The target is dihydrofolate synthase / folylpolyglutamate synthase from Bacilli.

Target sequence: MDGAHNPHAIKALLATLQERFADYRKEILFTCIKTKALEDMLDLLGAMPDTELTLTHFDDSRATDENVLEEAAKSRNLSYQGWQDFLEQKLTDKKEEKQTVRIVTGSLYFLSQVRAYLMERKNENGYTKD

Starting antibody Fv (chains H: and L:, each numbered sequentially; target residues have no prefix): VH: DVKLVESGGGLVKLGGSLKLSCAASGFKFEYNALSWVRQTPEKRLELVATIYAVGDYTYHPDTMKGRFTISRDNAKNTLYLQMSSLKSEDTALYYCARIGLYGPQYIDYWGQGTTLTVSS VL: DVVMTQTPLSLPVSLGDPASISCRSSQSLLHSSGNNALHWYLQKPGQSPKLLIYKASNRFSGVPDKFSGSGSGTDFTLKISRVEAEDQGVYFCSQGLGYTHTFGGGTKLEIK

Backbone model:
């Protein structure tokens, strides 16, 4: 579980996507903690067919520096976006194809922040309806 | 430098078999998808097969299924194409190709090719 | 299968003149990311193909800026601003949407 930000964990994720979602379009939102394996993980993710890869950063002392992730995206012609903005676009306004799977990955610490954000968003929407 | 060198082509009789090889260097072979693409005598380019980096997942166009098998040996940095039940329309120059990363697929590097001639 | 149609099939050009090659696909190549899955290759005489333009408009490393790609959806164009002798060869377009790659029939560019 804590190895989700290394090439072995990425290979396991991609093998699952190929086995279960080969015919799906994949959208991956990725960030990680500081590592020497960033380039290897990006190369593996980038070799996946029918996949759109977006890089982001998250606010944690262990997180890979924003400059590193932004430059990695720029040099690879990838999208770089704030993860909250990415999620809002996908949740509110985007019409999606029926055959699309979206993956948020790269760090359990990042996923924890994403989960907290989604729970807070649900509570705000519930209260404003009243 | 990315380098792809094909070998194993030659003259083969109808119904015969042949295995092509592609020696790769200058990049992280085990992390790249790779393809065989052929160029017919009429100069048309056709995808033969692709092998992906993870799970040894392979793709063959419907016209190639059942007769051609793509494989790789990451320890030797070598891509293979096993061909069987060869037909005259399989006569072509066969290229090893590296698939570029990120987004819609494209070929960023091609080998020099190896020629297969299928005779009656 | 996505069919790729190139025009013209033969393109004689005077040295120093511009050239333009058209590529059309039987279905849209616009990926949901906003990128077009359309790529251009040049095969010089006696050589293997080499990538020129990927994703409709991006020049590959080392490709001179006289080559430019444009278009979206089903209709794409490769332009060469000033043709030189080393630009002779066969130009191919291709699509890479999903798992397949299909190629156009090629355009042979020659100095007349």
């Amino acid at each position: 579980m804590d190895g989700a930000h290394n090439p072995h964990a990425i290979k396991a994720l991609l093998a699952t996507l190929q086995e279960r979602f080969a015919d799906y379009r994949k959208e991956i939102l990725f960030t990680c903690i500081k590592t020497k394996a960033l380039e290897d993980m990006l190369d593996l993710l980038g070799a996946m067919p029918d996949t759109e890869l977006t890089l982001t950063h998250f606010d944690d002392s262990r997180a890979t520096d924003e400059n590193v992730l932004e430059e990695a995206a720029k040099s690879r012609n990838l999208s770089y976006q704030g993860w909250q903005d990415f999620l809002e676009q996908k949740l509110t306004d985007k019409k999606e194809e029926k055959q699309t799977v979206r993956i948020v990955t790269g760090s359990l610490y990042f996923l924890s922040q994403v989960r907290a954000y989604l729970m807070e968003r649900k509570n705000e929407n519930g209260y404003t309806k009243d | 430098d990315v380098k792809l060198v094909e070998s194993g082509g030659g003259l083969v009789k109808l119904g015969g078999s042949l295995k092509l090889s592609c020696a790769a260097s200058g990049f992280k072979f085990e992390y790249n998808a790779l393809s065989w693409v052929r160029q017919t005598p009429e100069k048309r380019l056709e995808l033969v097969a692709t092998i992906y980096a993870v799970g040894d997942y392979t793709y063959h166009p419907d016209t190639m299924k059942g007769r051609f098998t793509i494989s790789r040996d990451n320890a030797k940095n070598t891509l293979y194409l096993q061909m069987s039940s060869l037909k005259s329309e399989d006569t072509a120059l066969y290229y090893c190709a590296r698939i570029g990363l990120y987004g819609p697929q494209y070929i960023d590097y091609w080998g020099q090719g190896t020629t297969l001639t299928v005779s009656s | 299968d996505v069919v790729m149609t190139q025009t013209p099939l033969s393109l004689p050009v005077s040295l120093g003149d511009p050239a333009s090659i058209s590529c059309r696909s039987s279905q849209s190549l616009l990926h949901s990311s906003g990128n077009n899955a359309l790529h251009w290759y040049l095969q010089k005489p006696g050589q293997s193909p080499k990538l020129l333009i990927y994703k409709a408009s991006n020049r590959f490393s080392g490709v001179p800026d006289k080559f430019s790609g444009s278009g979206s959806g089903t209709d794409f164009t490769l332009k060469i601003s000033r043709v030189e002798a080393e630009d002779q060869g066969v130009y191919f377009c291709s699509q890479g949407l999903g798992y397949t790659h299909t190629f156009g029939g090629g355009t042979k560019l020659e100095i007349k």

Every structure and every effect on binding here comes from computational prediction, not measurement.

## Round 1

L:H31->R makes for a worse predicted binder than the starting design, our first reference. The CDR-L1 histidine rests against R25 and E52 on the target's strands. Arginine could pair with E52 or be repelled by R25, but the complex is too uncertain to say which.

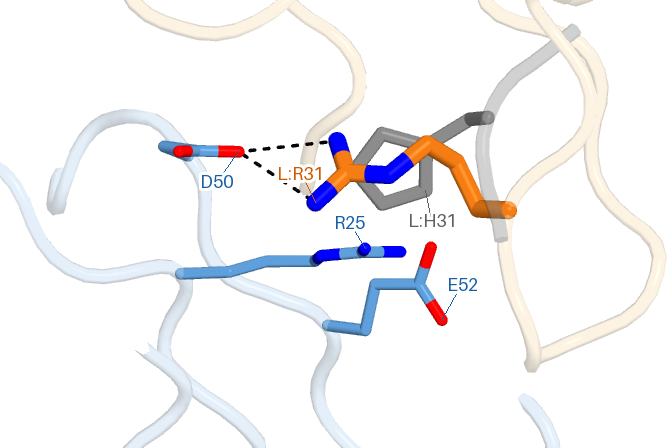
L:H31->R near R25, D50 and E52, with the old side chain gray, the new one orange and target residues blue. In every panel, a dashed line is a polar contact in that particular model; some don't hold up in repeat predictions, and the text doesn't count them.

## Round 2

H:Y31->R is predicted to weaken the interaction. This CDR-H1 tyrosine lies against D40, D43 and L44 on a target helix. Arginine looks suited to two aspartates, yet no reliable binding mode emerges, so the ring's packing may matter more than added charge.

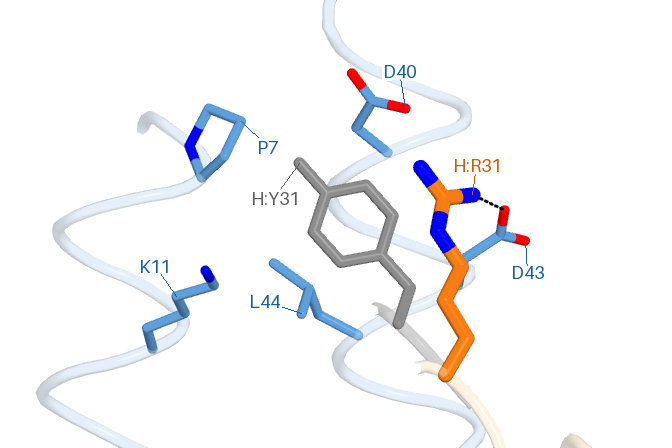
H:Y31->R near D40, D43 and L44.

## Round 3

With L:Y99->N, the complex is likely looser. The CDR-L3 tyrosine hydrogen-bonds to the A22 backbone and leans on P49. The mutant cannot be placed with confidence, but asparagine probably lacks the reach and flat surface to do both jobs.

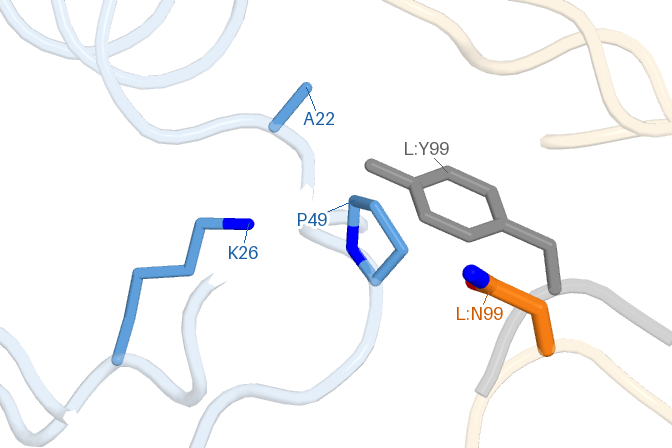
L:Y99->N near A22, K26 and P49.

## Round 4

The H:G55->I variant should bind more tightly, and it becomes the reference. Glycine at this CDR-H2 position has no lasting contact, while isoleucine meets helix residues A15 and Q18. The gain plausibly comes from covering previously unused surface with a nonpolar side chain.

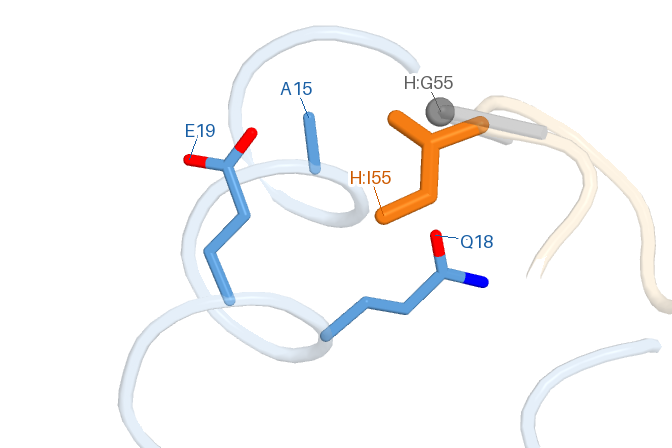
H:G55->I near A15, Q18 and E19.

## Round 5

L:H31->R/L:N58->T makes for a better predicted binder, and both mutations carry forward. Where histidine only grazed T51, L:R31 hydrogen-bonds to its backbone and forms a salt bridge with E52. The L:S32 backbone also gains a bond to E52, while L:S33 loses its packing there. In CDR-L2, L:T58 keeps asparagine's hydrogen bond to N77.

The same arginine lost in round 1. H:I55 and L:T58 are both new since then, so we cannot yet assign credit.

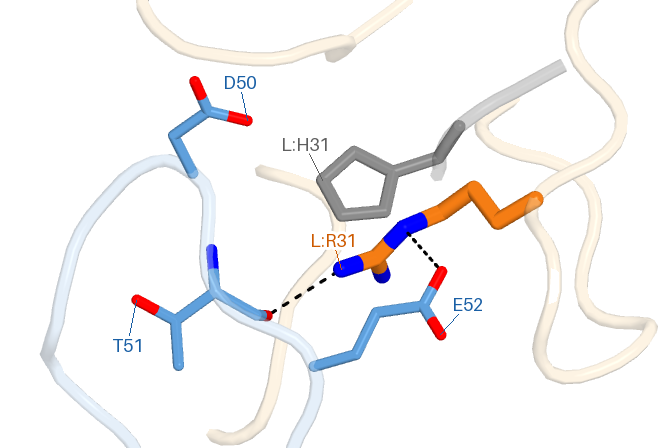
L:H31->R near D50, T51 and E52.

## Round 6

L:S32->T leaves the predicted interaction neither stronger nor weaker, so serine stays. This CDR-L1 serine bonds to E52 through side chain and backbone, whereas threonine bonds to R25 and E27. The hydroxyl apparently finds comparable partners on the neighboring strand.

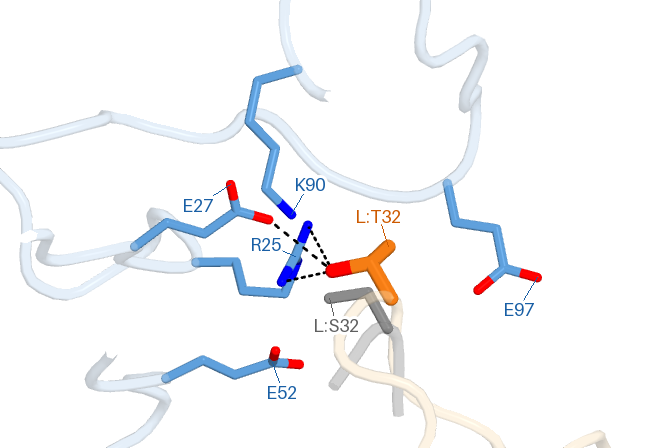
L:S32->T near R25, E27 and E52.

## Round 7

The complex bearing L:R31->Q is likely no different from the reference, which keeps arginine. Glutamine still touches E52, but the salt bridge and T51 bond disappear, as do backbone bonds from L:S32 to E52 and H:I55 to Q18. That suggests the salt bridge is dispensable, however attractive it looks.

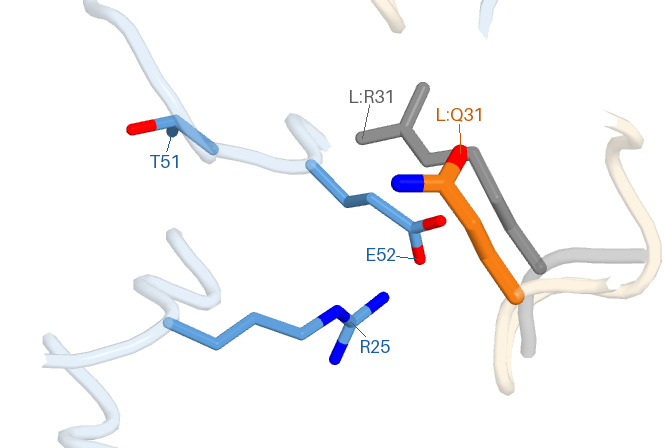
L:R31->Q near R25, T51 and E52.

## Round 8

The H:G103->H/L:L97->R variant should bind less tightly. In CDR-H3, a glycine that brushed G46 becomes a histidine lying along D50, T51 and E52, with a hydrogen bond to E52. In CDR-L3, arginine replaces a noncontacting leucine and only skims D50 and E96. CDR-H2 also shifts from A15 toward L14, A47 and M48. These contacts do not explain the loss or show which mutation causes it.

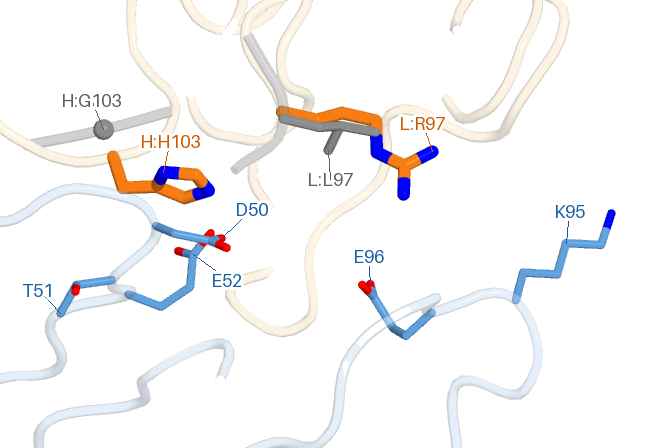
H:G103->H/L:L97->R near D50, T51, E52 and E96.

## Round 9

H:I55->G/H:L101->N makes for a much worse predicted binder, with no dependable docking arrangement. The reversion removes the side chain touching A15, Q18 and E19. Asparagine puts a polar amide where the CDR-H3 leucine covers D43, G46 and A47, a largely nonpolar stretch of helix. Both plausibly hurt, though the leucine's share is not isolated.

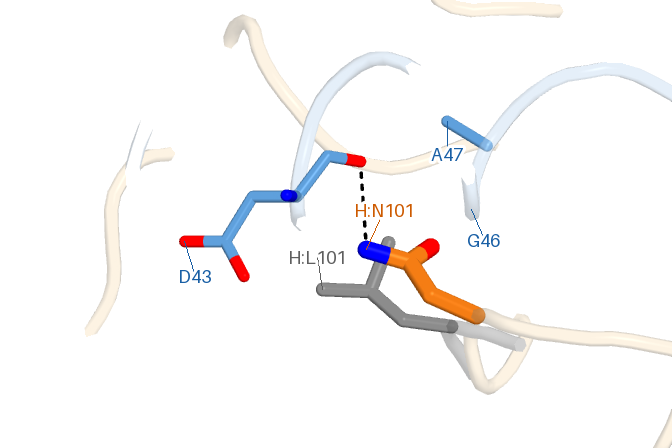
H:L101->N near D43, G46 and A47.

## Round 10

H:Y52->W is predicted to strengthen the interaction and becomes the reference. Both rings sit on P49, and tryptophan offers the proline a broader face. The rest of CDR-H2 resettles: H:V54 gains L44 and A47, H:I55 gains L14, both leave A15, and H:A53 loses a backbone bond to Q18. A similar shift accompanied the loss in round 8, so the larger ring is the likelier explanation.

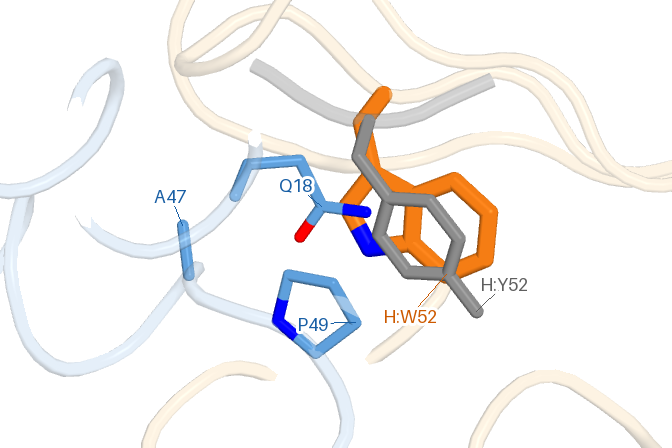
H:Y52->W near Q18, A47 and P49.

## Round 11

With H:Y102->I, the complex is likely far looser, and its geometry becomes uncertain. This CDR-H3 tyrosine nestles among L42, D43, G46, R76 and L78. It hydrogen-bonds to D43, R76 and the backbone of L42 and D43, while its own backbone bonds to that of G46. Isoleucine is hydrophobic too, but presumably cannot replace the ring's reach or the hydroxyl's bonds.

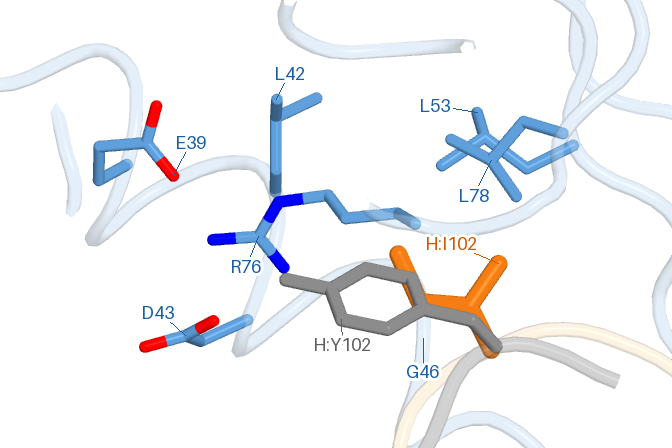
H:Y102->I near L42, D43, G46, R76 and L78.

## Round 12

The H:T58->I/L:S32->T variant should bind about as well as the reference and is not kept. H:58, in CDR-H2, stays clear of the target with either residue. L:T32 preserves serine's bonds to E27 and E52 and adds contact with E97. H:Y31 gains a bond to D40 and H:Y102 touches L53, without evident benefit.

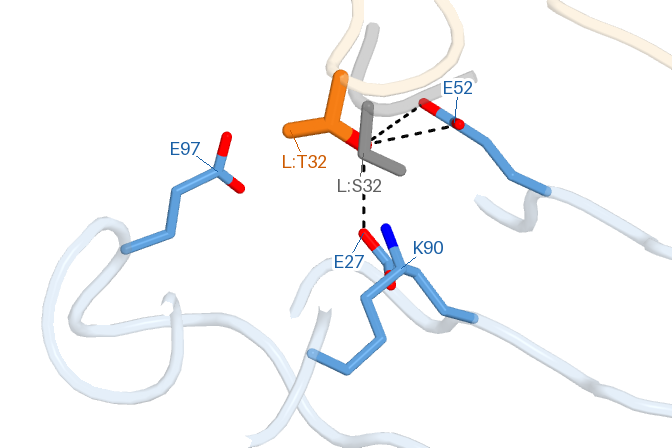
L:S32->T near E27, E52 and E97.

## Round 13

H:G103->H makes for an essentially unchanged binder in the prediction, so glycine stays. Histidine trades a faint G46 contact for packing against D50 and T51. However, H:Y102 loses part of its hold on D43, and L:R31 loses its T51 bond and sits near the like-charged R25. Gains and losses may cancel. This also points toward L:L97->R as the problem in round 8, although the reference has since changed.

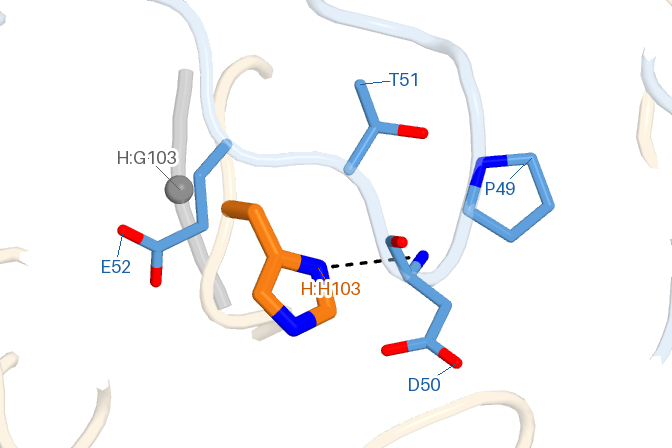
H:G103->H near D50, T51 and E52.

## Round 14

H:G103->H/H:Y106->R leaves the predicted interaction about level, and neither is kept. Histidine now lies against T51 and E52, with the same losses at H:Y102 and L:R31, though L:R31 gains a salt bridge to D50. Neither residue at H:106 in CDR-H3 engages the target steadily, so the added charge seems to go unused.

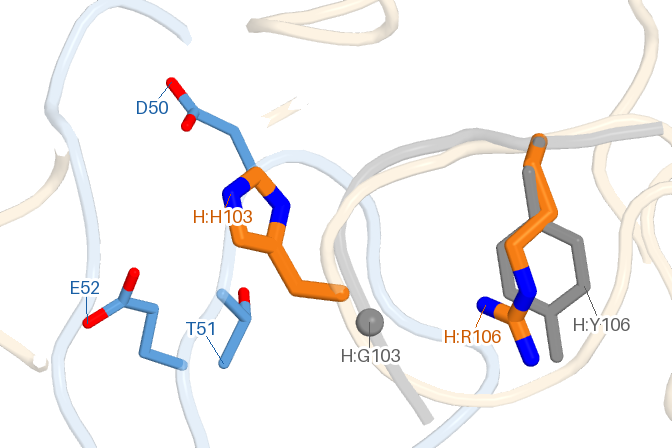
H:G103->H/H:Y106->R with D50, T51 and E52.

## Round 15

The complex bearing the reversion L:T58->N is likely as tight as the reference, which keeps threonine. Both residues hydrogen-bond to N77. This suggests that round 5's gain came mainly from replacing L:H31 once H:I55 was present.

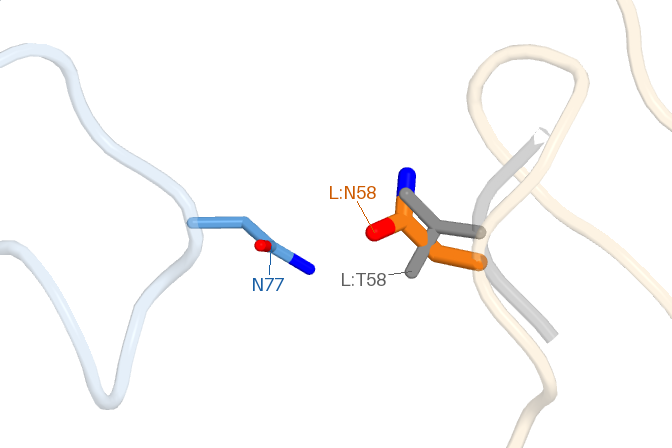
L:T58->N near N77.

## Round 16

The L:S32->T variant, now alone on the H:W52 background, should bind about equally well, and serine stays. Threonine keeps the E27 bond but drops those to E52, again suggesting that the hydroxyl's exact partner matters little.

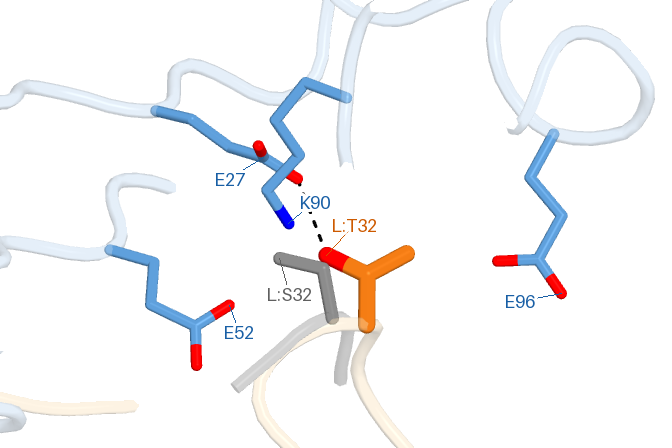
L:S32->T near E27 and E52.

## Round 17

L:S28->T makes no clear difference to predicted binding and is not kept. Neither side chain at this CDR-L1 position holds a contact with the target. L:R31 ends up near R25, at no apparent cost.

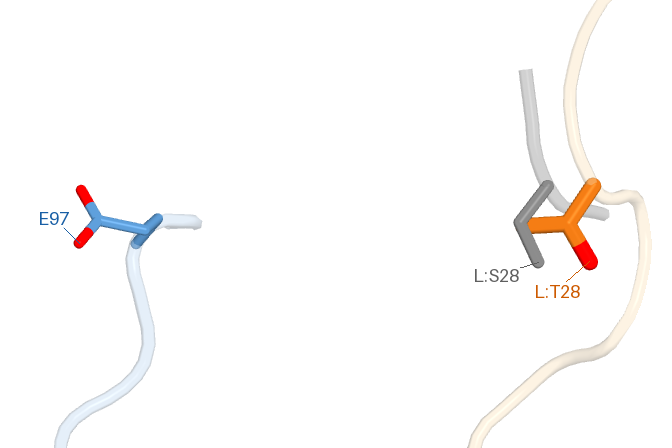
L:S28->T with target residue E97.

## What the predictions favor

The best design is the round 10 reference, carrying H:Y52->W/H:G55->I/L:H31->R/L:N58->T. It is predicted to bind far better than the start, with moderate confidence in the modelled interface.

Final sequence: VH: DVKLVESGGGLVKLGGSLKLSCAASGFKFEYNALSWVRQTPEKRLELVATIWAVIDYTYHPDTMKGRFTISRDNAKNTLYLQMSSLKSEDTALYYCARIGLYGPQYIDYWGQGTTLTVSS VL: DVVMTQTPLSLPVSLGDPASISCRSSQSLLRSSGNNALHWYLQKPGQSPKLLIYKASTRFSGVPDKFSGSGSGTDFTLKISRVEAEDQGVYFCSQGLGYTHTFGGGTKLEIK

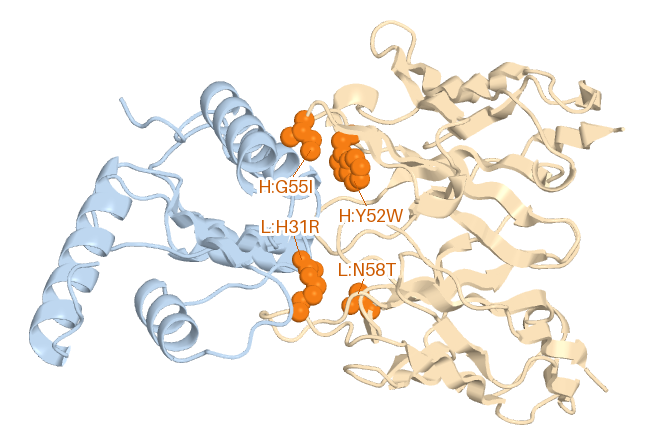
The final complex, with the target pale blue, the binder pale orange and side chains that differ from the start as orange spheres.

The predictions favor aromatic and nonpolar packing on the target's helices and around P49. Keep tyrosine at H:102, where it combines packing and hydrogen bonds between L42, D43 and R76. Keep the tyrosines at H:31, over D43 and L44, and at L:99, by A22 and P49. CDR-H2 benefits from bulk: tryptophan at H:52 on P49, and isoleucine at H:55 against L14, Q18 and M48. Leucine at H:101 is the safer choice over G46 and A47, although it was only changed in a pair.

The light chain's polar contacts look more forgiving. With H:I55 present, arginine or glutamine suits L:31 beside E52. Serine or threonine suits L:32, and threonine or asparagine suits L:58 beside N77.

Avoid trading the contacting tyrosines for nonaromatic residues, returning H:55 to glycine, or adding arginine merely because acidic residues are nearby. Expect little from histidine at H:103, or from changes at H:58, H:106 and L:28, which make no steady contact with the target.